# Designing a minibinder against a Bacteroidota nucleoside deaminase

The target is a nucleoside deaminase from Bacteroidota.

Target sequence: MDRSALEQHETYMRICIDLAKMAKQRGDSPVGSIIVQNGSIIGKGIEGGKTHKDITFHAEIEAIREATRHLGKQDLSDCILYTTHEPCIMCSYMIRHTKFHSL

Starting binder: QSKKEEINQLISFVRMQYEFDKLKLKVVRKRKDKDEEFTKEMEEMYKRNEKFYASALKILEAA

Structure prediction before any mutation:
């Protein structure tokens, strides 16, 4: 992985970790996610299971919802997902179904 | 041969996860905020993940 790509990944991960801190500050698990297409952030997610009393309110799911709404399609094969935690089985299924580009 | 290809694909996946885990650890350690509890929580998770991925790679590469 070249230095330019590493710097991009580092920048995006910093944003994810900031989102995770926002989740912790409001009493949720510290999970944050973003979705990037062609160098643009098109979806962000902050863990909100406790805040919203909804066990499906995971950062990954929220980021996917925003990205698919933004693009008007469910296929995210030209996008990269960055997330602070390993996705649970629910999030992993949705990640698989949306066909994200493998790193 | 098919099993060898599957093992190689798993090695590639786990190695990528290992490299990203190291990047996450680097990023959390560079944060300048004073929230030591948050930083420690994230660091402990990424350190734990690092050990897991390194161990998994050792097992997969021996197969």
């Amino acid at each position: 992985m070249d230095r330019s790509a590493l710097e991009q990944h580092e920048t995006y991960m910093r944003i994810c970790i900031d989102l995770a801190k926002m989740a912790k500050q409001r009493g949720d698990s510290p999970v944050g996610s973003i979705i990037v297409q062609n160098g643009s952030i098109i979806g962000k997610g902050i863990e909100g299971g406790k805040t919203h009393k909804d066990i499906t309110f995971h950062a990954e799911i929220e980021a996917i919802r925003e990205a698919t709404r933004h693009l008007g399609k469910q296929d995210l094969s030209d996008c990269i997902l960055y997330t602070t935690h390993e996705p649970c089985i629910m999030c992993s299924y949705m990640i698989r179904h949306t066909k994200f580009h493998s790193l | 041969q098919s099993k060898k290809e599957e093992i190689n694909q798993l090695i590639s996946f786990v190695r990528m996860q290992y490299e990203f885990d190291k990047l996450k650890l680097k990023v959390v350690r560079k944060r300048k905020d004073k929230d030591e509890e948050f930083t420690k929580e994230m660091e402990e998770m990424y350190k734990r993940n690092e050990k897991f991925y390194a161990s998994a790679l050792k097992i997969l590469e021996a197969a």

All structures and changes in binding described here are computed predictions, with no experiment behind them.

## Along the binder's first helix

The first design puts arginine in place of the binder's Lys24, and predicted binding is stronger. The lysine lies against target Met13 and hydrogen-bonds to the backbone of target Thr83. Arginine does both and also reaches target Thr84 and His85, so its broad guanidinium group probably fills the site better. Nearby, binder Phe20 and Leu23 pick up target Met13. This design becomes the reference, on which later designs are built and against which they are judged until one improves on it.

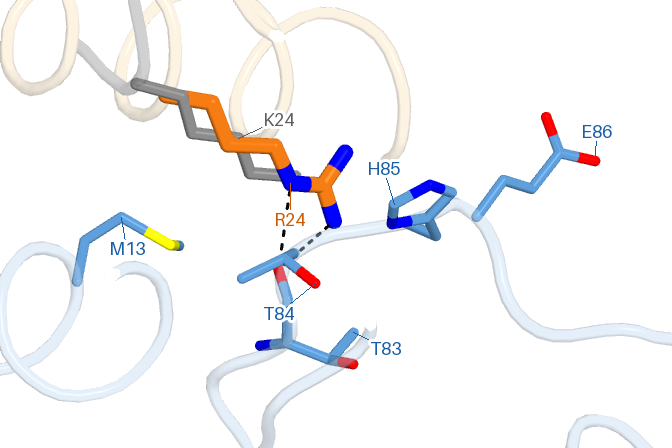
Arginine in place of binder Lys24, with the old side chain gray, the new one orange, and target residues including Met13, Thr83, Thr84 and His85 blue. Throughout, dashed lines are the polar contacts of just the one model drawn; the text goes by what most predictions agree on, which may be fewer bonds.

With asparagine in place of binder Leu23, predicted binding is far weaker. The leucine covers His9, Glu10 and Met13 on a target helix. The altered binder cannot be placed reliably on the target, so there are no new contacts to read, but a short polar amide is plausibly a poor replacement for that hydrophobic cover.

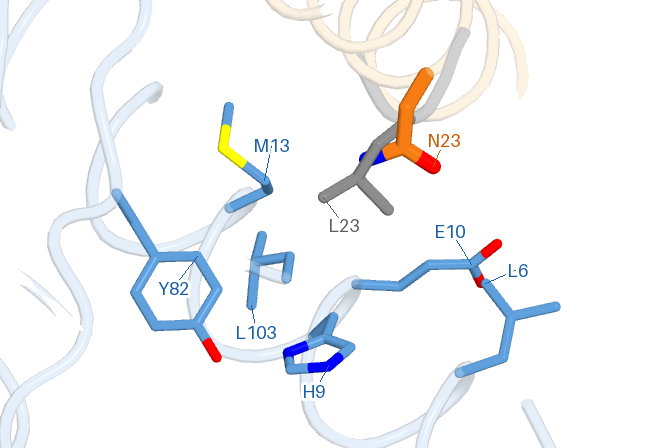
Asparagine in place of binder Leu23, near target His9, Glu10 and Met13.

Glutamate in place of binder Met16, together with phenylalanine in place of Glu19, makes predicted binding stronger. Met16 only grazes target Ser102, whereas glutamate rests against it and hydrogen-bonds to the backbone of target Leu103. Glu19 has no lasting partner, while the new ring meets target Met1, His9 and Leu103. Either substitution could account for the gain, and both are carried forward with Arg24 as the new reference.

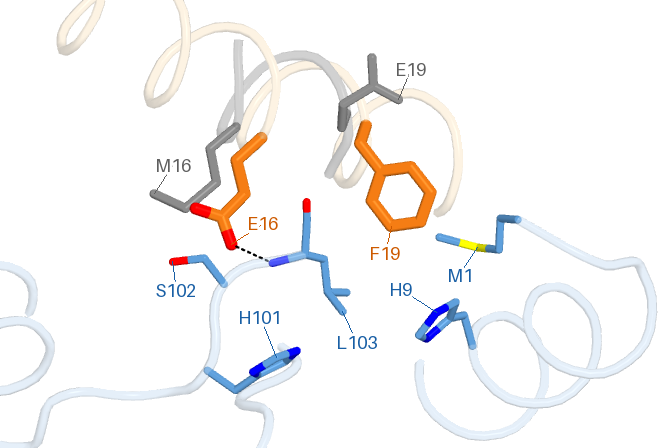
Glutamate in place of binder Met16 and phenylalanine in place of Glu19, with target Met1, His9, Ser102 and Leu103.

The next design has proline in place of binder Lys26 and glutamine in place of Met45, and its predicted binding is much weaker. Lys26 loses its salt bridge to target Glu10, as does binder Lys30 a turn away. On the second helix, glutamine trades methionine's packing against target His85 for a hydrogen bond. Proline, which lacks the backbone NH a helix relies on, is the likelier culprit, though the two are not separated.

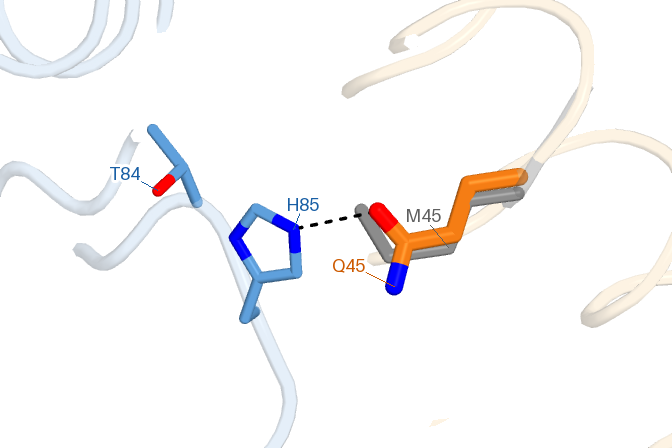
Glutamine in place of binder Met45, beside target Thr84 and His85.

Tyrosine in place of binder Arg24 gives weaker predicted binding. On the target, the ring keeps Met13, Thr84 and the hydrogen bond to the Thr83 backbone, and adds Ile17, but it misses His85. Polar contacts elsewhere also go, including the bond from binder Tyr53 to target Glu86. A rigid ring may fit here only at the expense of other interactions.

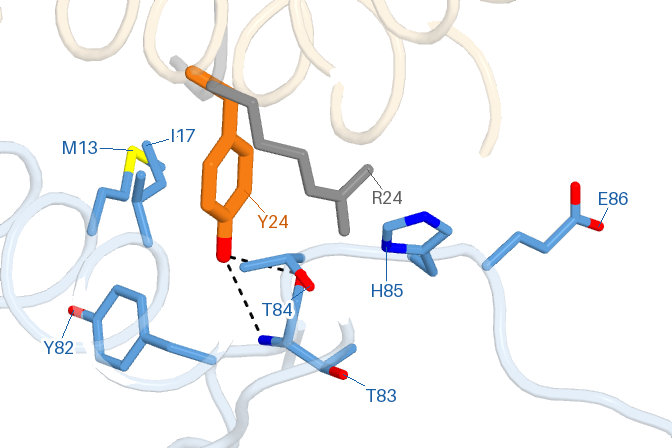
Tyrosine in place of binder Arg24, among target Met13, Ile17, Thr83, Thr84 and His85.

Tryptophan in place of binder Phe20 and isoleucine in place of Leu23 leave predicted binding about the same. The indole retains target Tyr82 and Leu103 and extends to His9, Met13 and Ile80, while isoleucine touches the same residues as leucine. Binder Lys30 loses its salt bridge to target Glu10, which may offset the extra packing. The reference keeps Phe20 and Leu23.

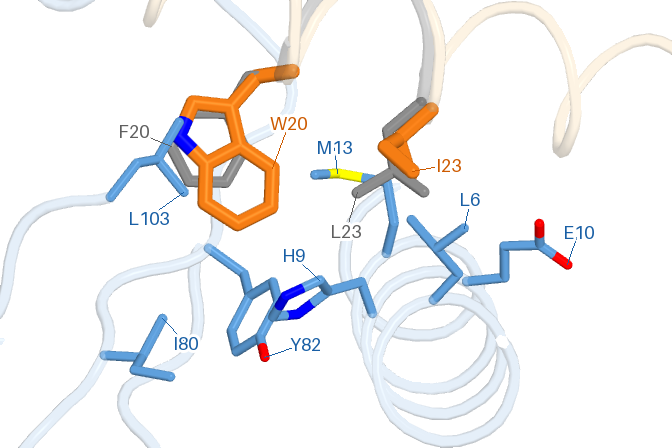
Tryptophan in place of binder Phe20 and isoleucine in place of Leu23, with target His9, Glu10, Met13, Ile80, Tyr82 and Leu103.

## Around target Met13 and the Thr84 loop

With phenylalanine in place of binder Val28 and leucine in place of Tyr46, predicted binding is far weaker. The new ring settles on target Ile17, which valine hardly reaches. On the second helix, however, leucine gives up both the tyrosine's packing on target Thr84 and its hydrogen bond to that residue's backbone. Binder Arg24 also leaves target His85, and binder Met42 leaves target Pro30. The shortened side chain, the added bulk or both may unsettle this region.

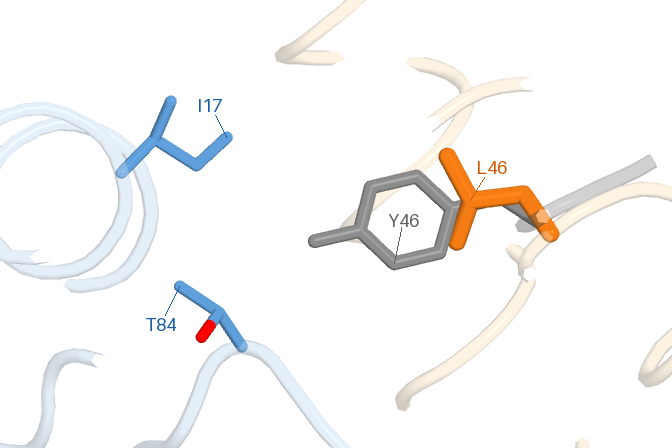
Leucine in place of binder Tyr46, with target Ile17 and Thr84.

Glutamine in place of binder Glu16 plus alanine in place of Leu23 weakens predicted binding. Glutamine only brushes target Ser102 and Leu103, without the backbone hydrogen bond. Alanine loses target His9 and Met13 and scarcely reaches Glu10. Taken with the asparagine and isoleucine designs, this suggests that position 23 needs a sizeable aliphatic group, although glutamine may share the cost.

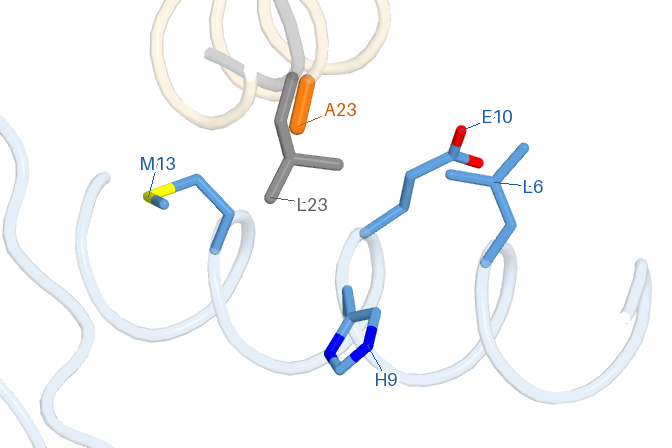
Alanine in place of binder Leu23, facing target Leu6, His9, Glu10 and Met13.

Valine in place of binder Met42 is enough on its own to make predicted binding much weaker. From the second helix, methionine spans target Pro30 and His85, while valine reaches only Pro30. The penalty is large for so modest a change in contacts. A gap at the interface and the lower helix propensity of a beta-branched residue could both contribute.

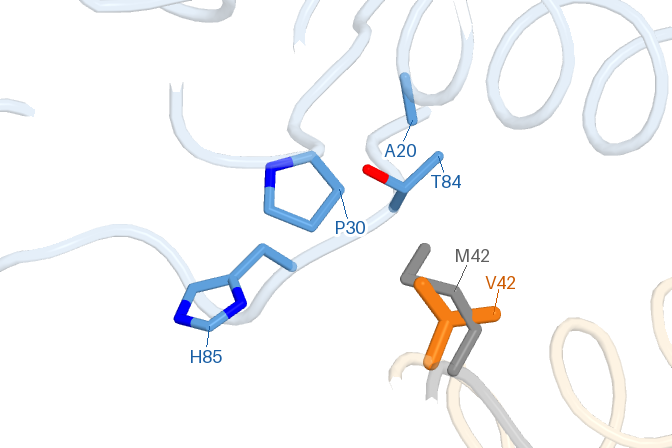
Valine in place of binder Met42, near target Pro30, Thr84 and His85.

A design with histidine in place of binder Glu16 and phenylalanine in place of Tyr46 shows essentially unchanged predicted binding, so the reference stands. The hydrogen bonds to the backbones of target Leu103 and Thr84 both disappear, but phenylalanine still lies against Thr84, where binder Met42 joins it. Neither bond looks indispensable. Set beside the leucine design, this hints that the ring matters more than the hydroxyl at position 46, though each design carries another substitution.

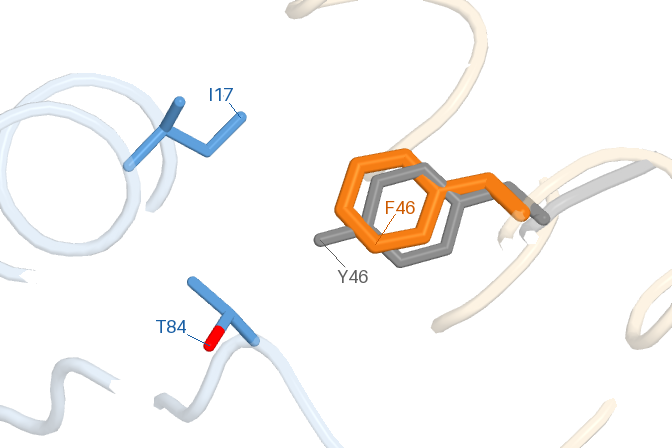
Phenylalanine in place of binder Tyr46, with target Ile17 and Thr84.

Valine in place of binder Arg24, combined with tyrosine in place of Phe38, leaves predicted binding far weaker. In the reference, Arg24 links target Met13 to the stretch from Thr83 to His85, and Phe38 sits among target Ile17, Ala20, Lys21, Lys24 and Pro30. No trustworthy arrangement of the new complex emerges. Disturbing both sites may be too much, but the loss cannot be apportioned.

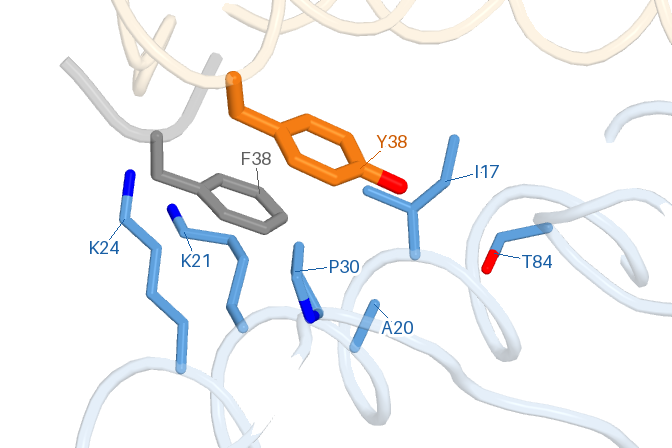
Tyrosine in place of binder Phe38, among target Ile17, Ala20, Lys21, Lys24 and Pro30.

When leucine stands in place of binder Glu41, predicted binding is weaker. The glutamate, on the second helix, forms a salt bridge with target Lys24. Leucine still leans on that lysine but cannot pair with its charge, and neighboring binder Met42 loses target His85. Nonpolar contact apparently does not repay the loss of the ion pair.

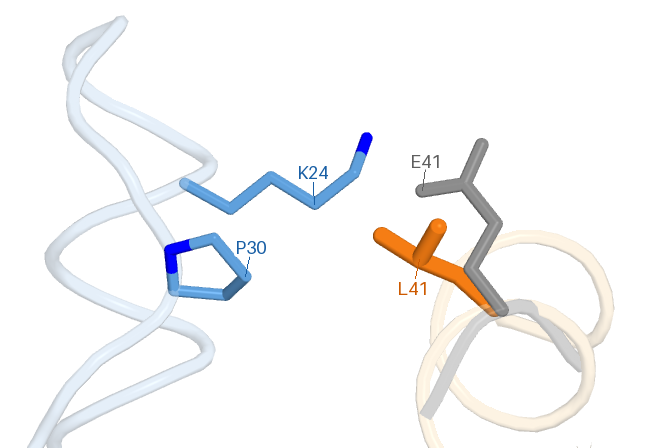
Leucine in place of binder Glu41, beside target Lys24 and Pro30.

Serine in place of binder Arg24 yields weaker predicted binding. It just skims target Met13 and Ile17, with no bond to the Thr83 backbone and no hold on Thr84 or His85. Binder Tyr53 again loses target Glu86. Serine is presumably too short for a site where arginine, unlike lysine or tyrosine, reaches as far as His85.

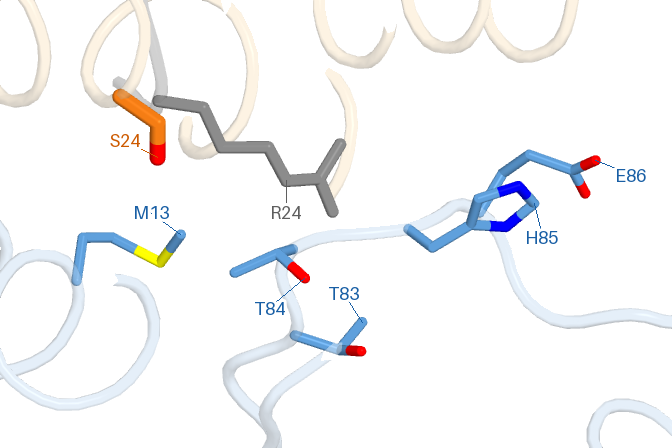
Serine in place of binder Arg24, with target Met13 and Thr83 through Glu86.

## The binder's loop and its interface phenylalanines

Methionine in place of binder Arg31 and histidine in place of Phe38 make predicted binding weaker. In the loop between the binder's helices, methionine keeps target Ile17 but forfeits the salt bridge to target Asp18. Histidine, smaller and more polar than phenylalanine, holds target Lys21, Lys24 and Pro30 while losing Ile17 and Ala20. The bridge from binder Glu41 to target Lys24 goes too. Either substitution could be responsible.

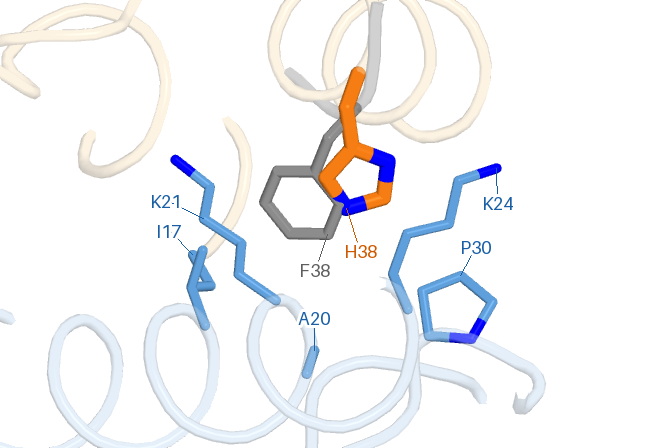
Histidine in place of binder Phe38, among target Ile17, Ala20, Lys21, Lys24 and Pro30.

With methionine back in place of binder Glu16 and asparagine in place of Phe20, predicted binding is weaker. Methionine finds no stable partner, and asparagine loses the ring's contact with target Tyr82 and only grazes Leu103. Since an earlier design gives up the Glu16 hydrogen bond at no net cost, the missing ring is the more likely cause.

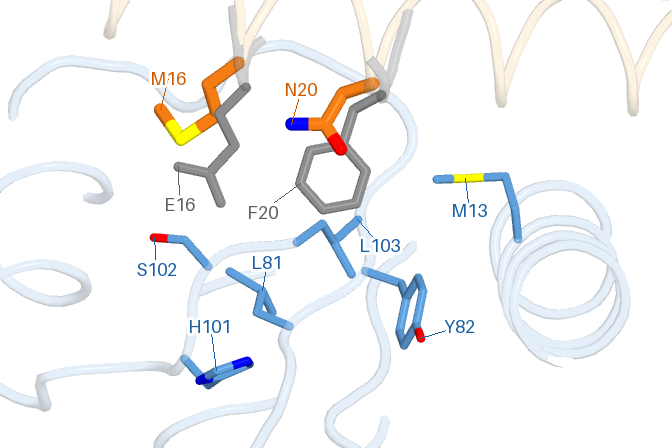
Methionine in place of binder Glu16 and asparagine in place of Phe20, near target Tyr82, Ser102 and Leu103.

Another design pairs glutamine in place of binder Asp33 with leucine in place of Glu41, and predicted binding is weaker. The two carboxylates form salt bridges with target Lys21 and Lys24, respectively. Glutamine makes only glancing contact with the first, and leucine merely rests on the second. Leucine is already unfavorable alone, so the contribution of Asp33 remains uncertain.

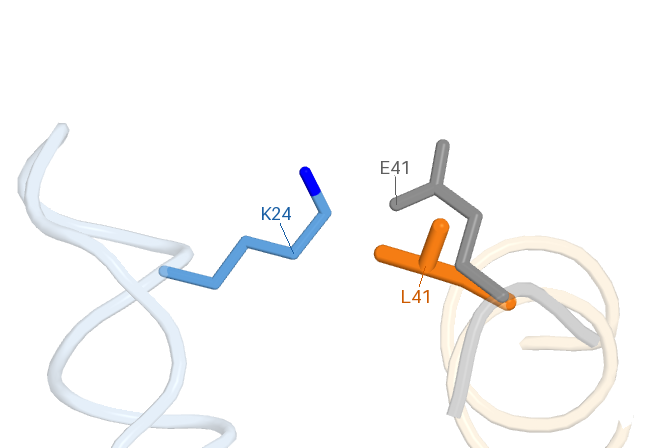
Leucine in place of binder Glu41, next to target Lys24.

Leucine in place of binder Glu36, along with tyrosine in place of Phe38, gives much weaker predicted binding. The loop glutamate's salt bridge to target Lys21 is lost with nothing to replace it. Tyrosine keeps target Lys21 and Lys24 but comes away from Ile17, Ala20 and Pro30, and binder Glu41 loses its salt bridge. The hydroxyl may be hard to accommodate on this nonpolar patch. That fits both designs containing Tyr38, though neither tests it alone.

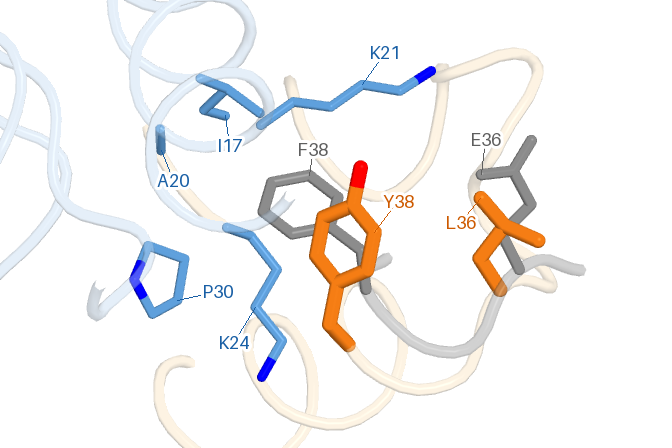
Leucine in place of binder Glu36 and tyrosine in place of Phe38, with target Ile17, Ala20, Lys21, Lys24 and Pro30.

For leucine in place of binder Phe19 and tryptophan in place of Arg31, predicted binding is weaker. Leucine loses target Met1 and His9 and hardly reaches Leu103. Tryptophan spreads over target Arg14, Ile17 and Asp18 but cannot form arginine's salt bridge with Asp18. Its broader surface seems not to make up for the lost ring, the lost charge or both.

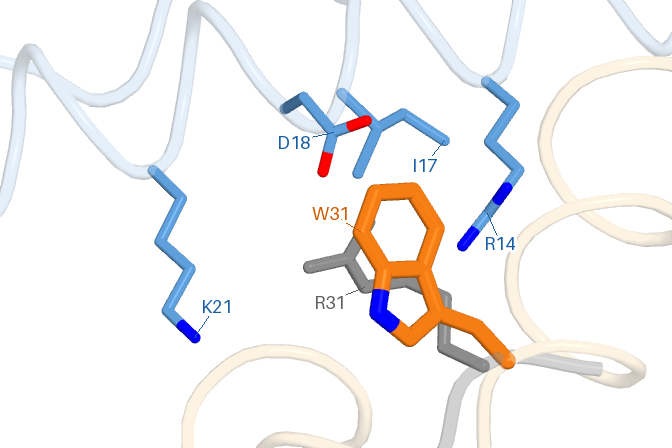
Tryptophan in place of binder Arg31, against target Arg14, Ile17, Asp18 and Lys21.

Leucine in place of binder Phe38 weakens predicted binding. Like histidine, it keeps target Lys21, Lys24 and Pro30 but misses Ile17 and Ala20. Binder Met42 exchanges target Pro30 for Ile17, and binder Glu41 loses its salt bridge. Because this substitution comes alone, it suggests that hydrophobicity is insufficient here and that the size and flat shape of the phenyl ring matter.

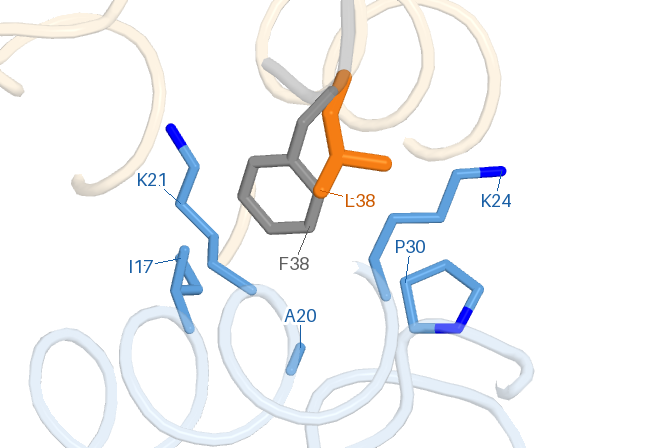
Leucine in place of binder Phe38, among target Ile17, Ala20, Lys21, Lys24 and Pro30.

## The whole interface

The best design has glutamate in place of Met16, phenylalanine in place of Glu19 and arginine in place of Lys24. Its predicted binding is far stronger than that of the starting binder, and its interface is modeled with confidence.

Final binder: QSKKEEINQLISFVREQYFFDKLRLKVVRKRKDKDEEFTKEMEEMYKRNEKFYASALKILEAA

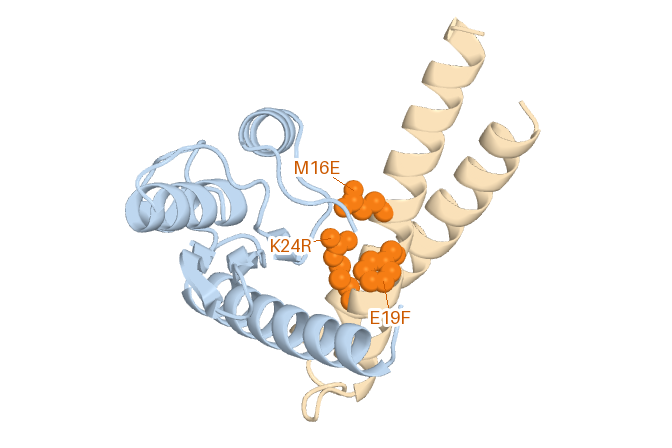
The final complex, with the target pale blue, the binder pale orange, and the substituted binder side chains Glu16, Phe19 and Arg24 as orange spheres.

On the binder's first helix, the predictions favor substantial nonpolar side chains facing target His9, Met13, Tyr82 and Leu103. That means aromatic rings at 19 and 20 and leucine or a similar residue at 23, with Val27 continuing the strip toward target Ile17. At 24 they favor arginine, which ties target Met13 to the Thr83 backbone and the loop beyond it. Glutamate suits position 16, though its hydrogen bond appears dispensable.

On the second helix, they favor phenylalanine at 38 against target Ile17, Ala20 and Pro30, a long, flexible methionine at 42 between target Pro30 and His85, and probably an aromatic ring at 46 against target Thr84. Complementary charges surround this core. The clearest case is binder Glu41 opposite target Lys24. The basic residues facing target Glu10 and Asp18, and the loop acids facing target Lys21, are supported only by paired substitutions.

The predictions argue against shrinking the core side chains or making the nonpolar ones polar, against trading salt bridges for nonpolar contact, and probably against proline within a helix. Extra bulk is no guarantee of stronger predicted binding: the designs that improve reach new target surface while leaving the main packing and ion pairs in place.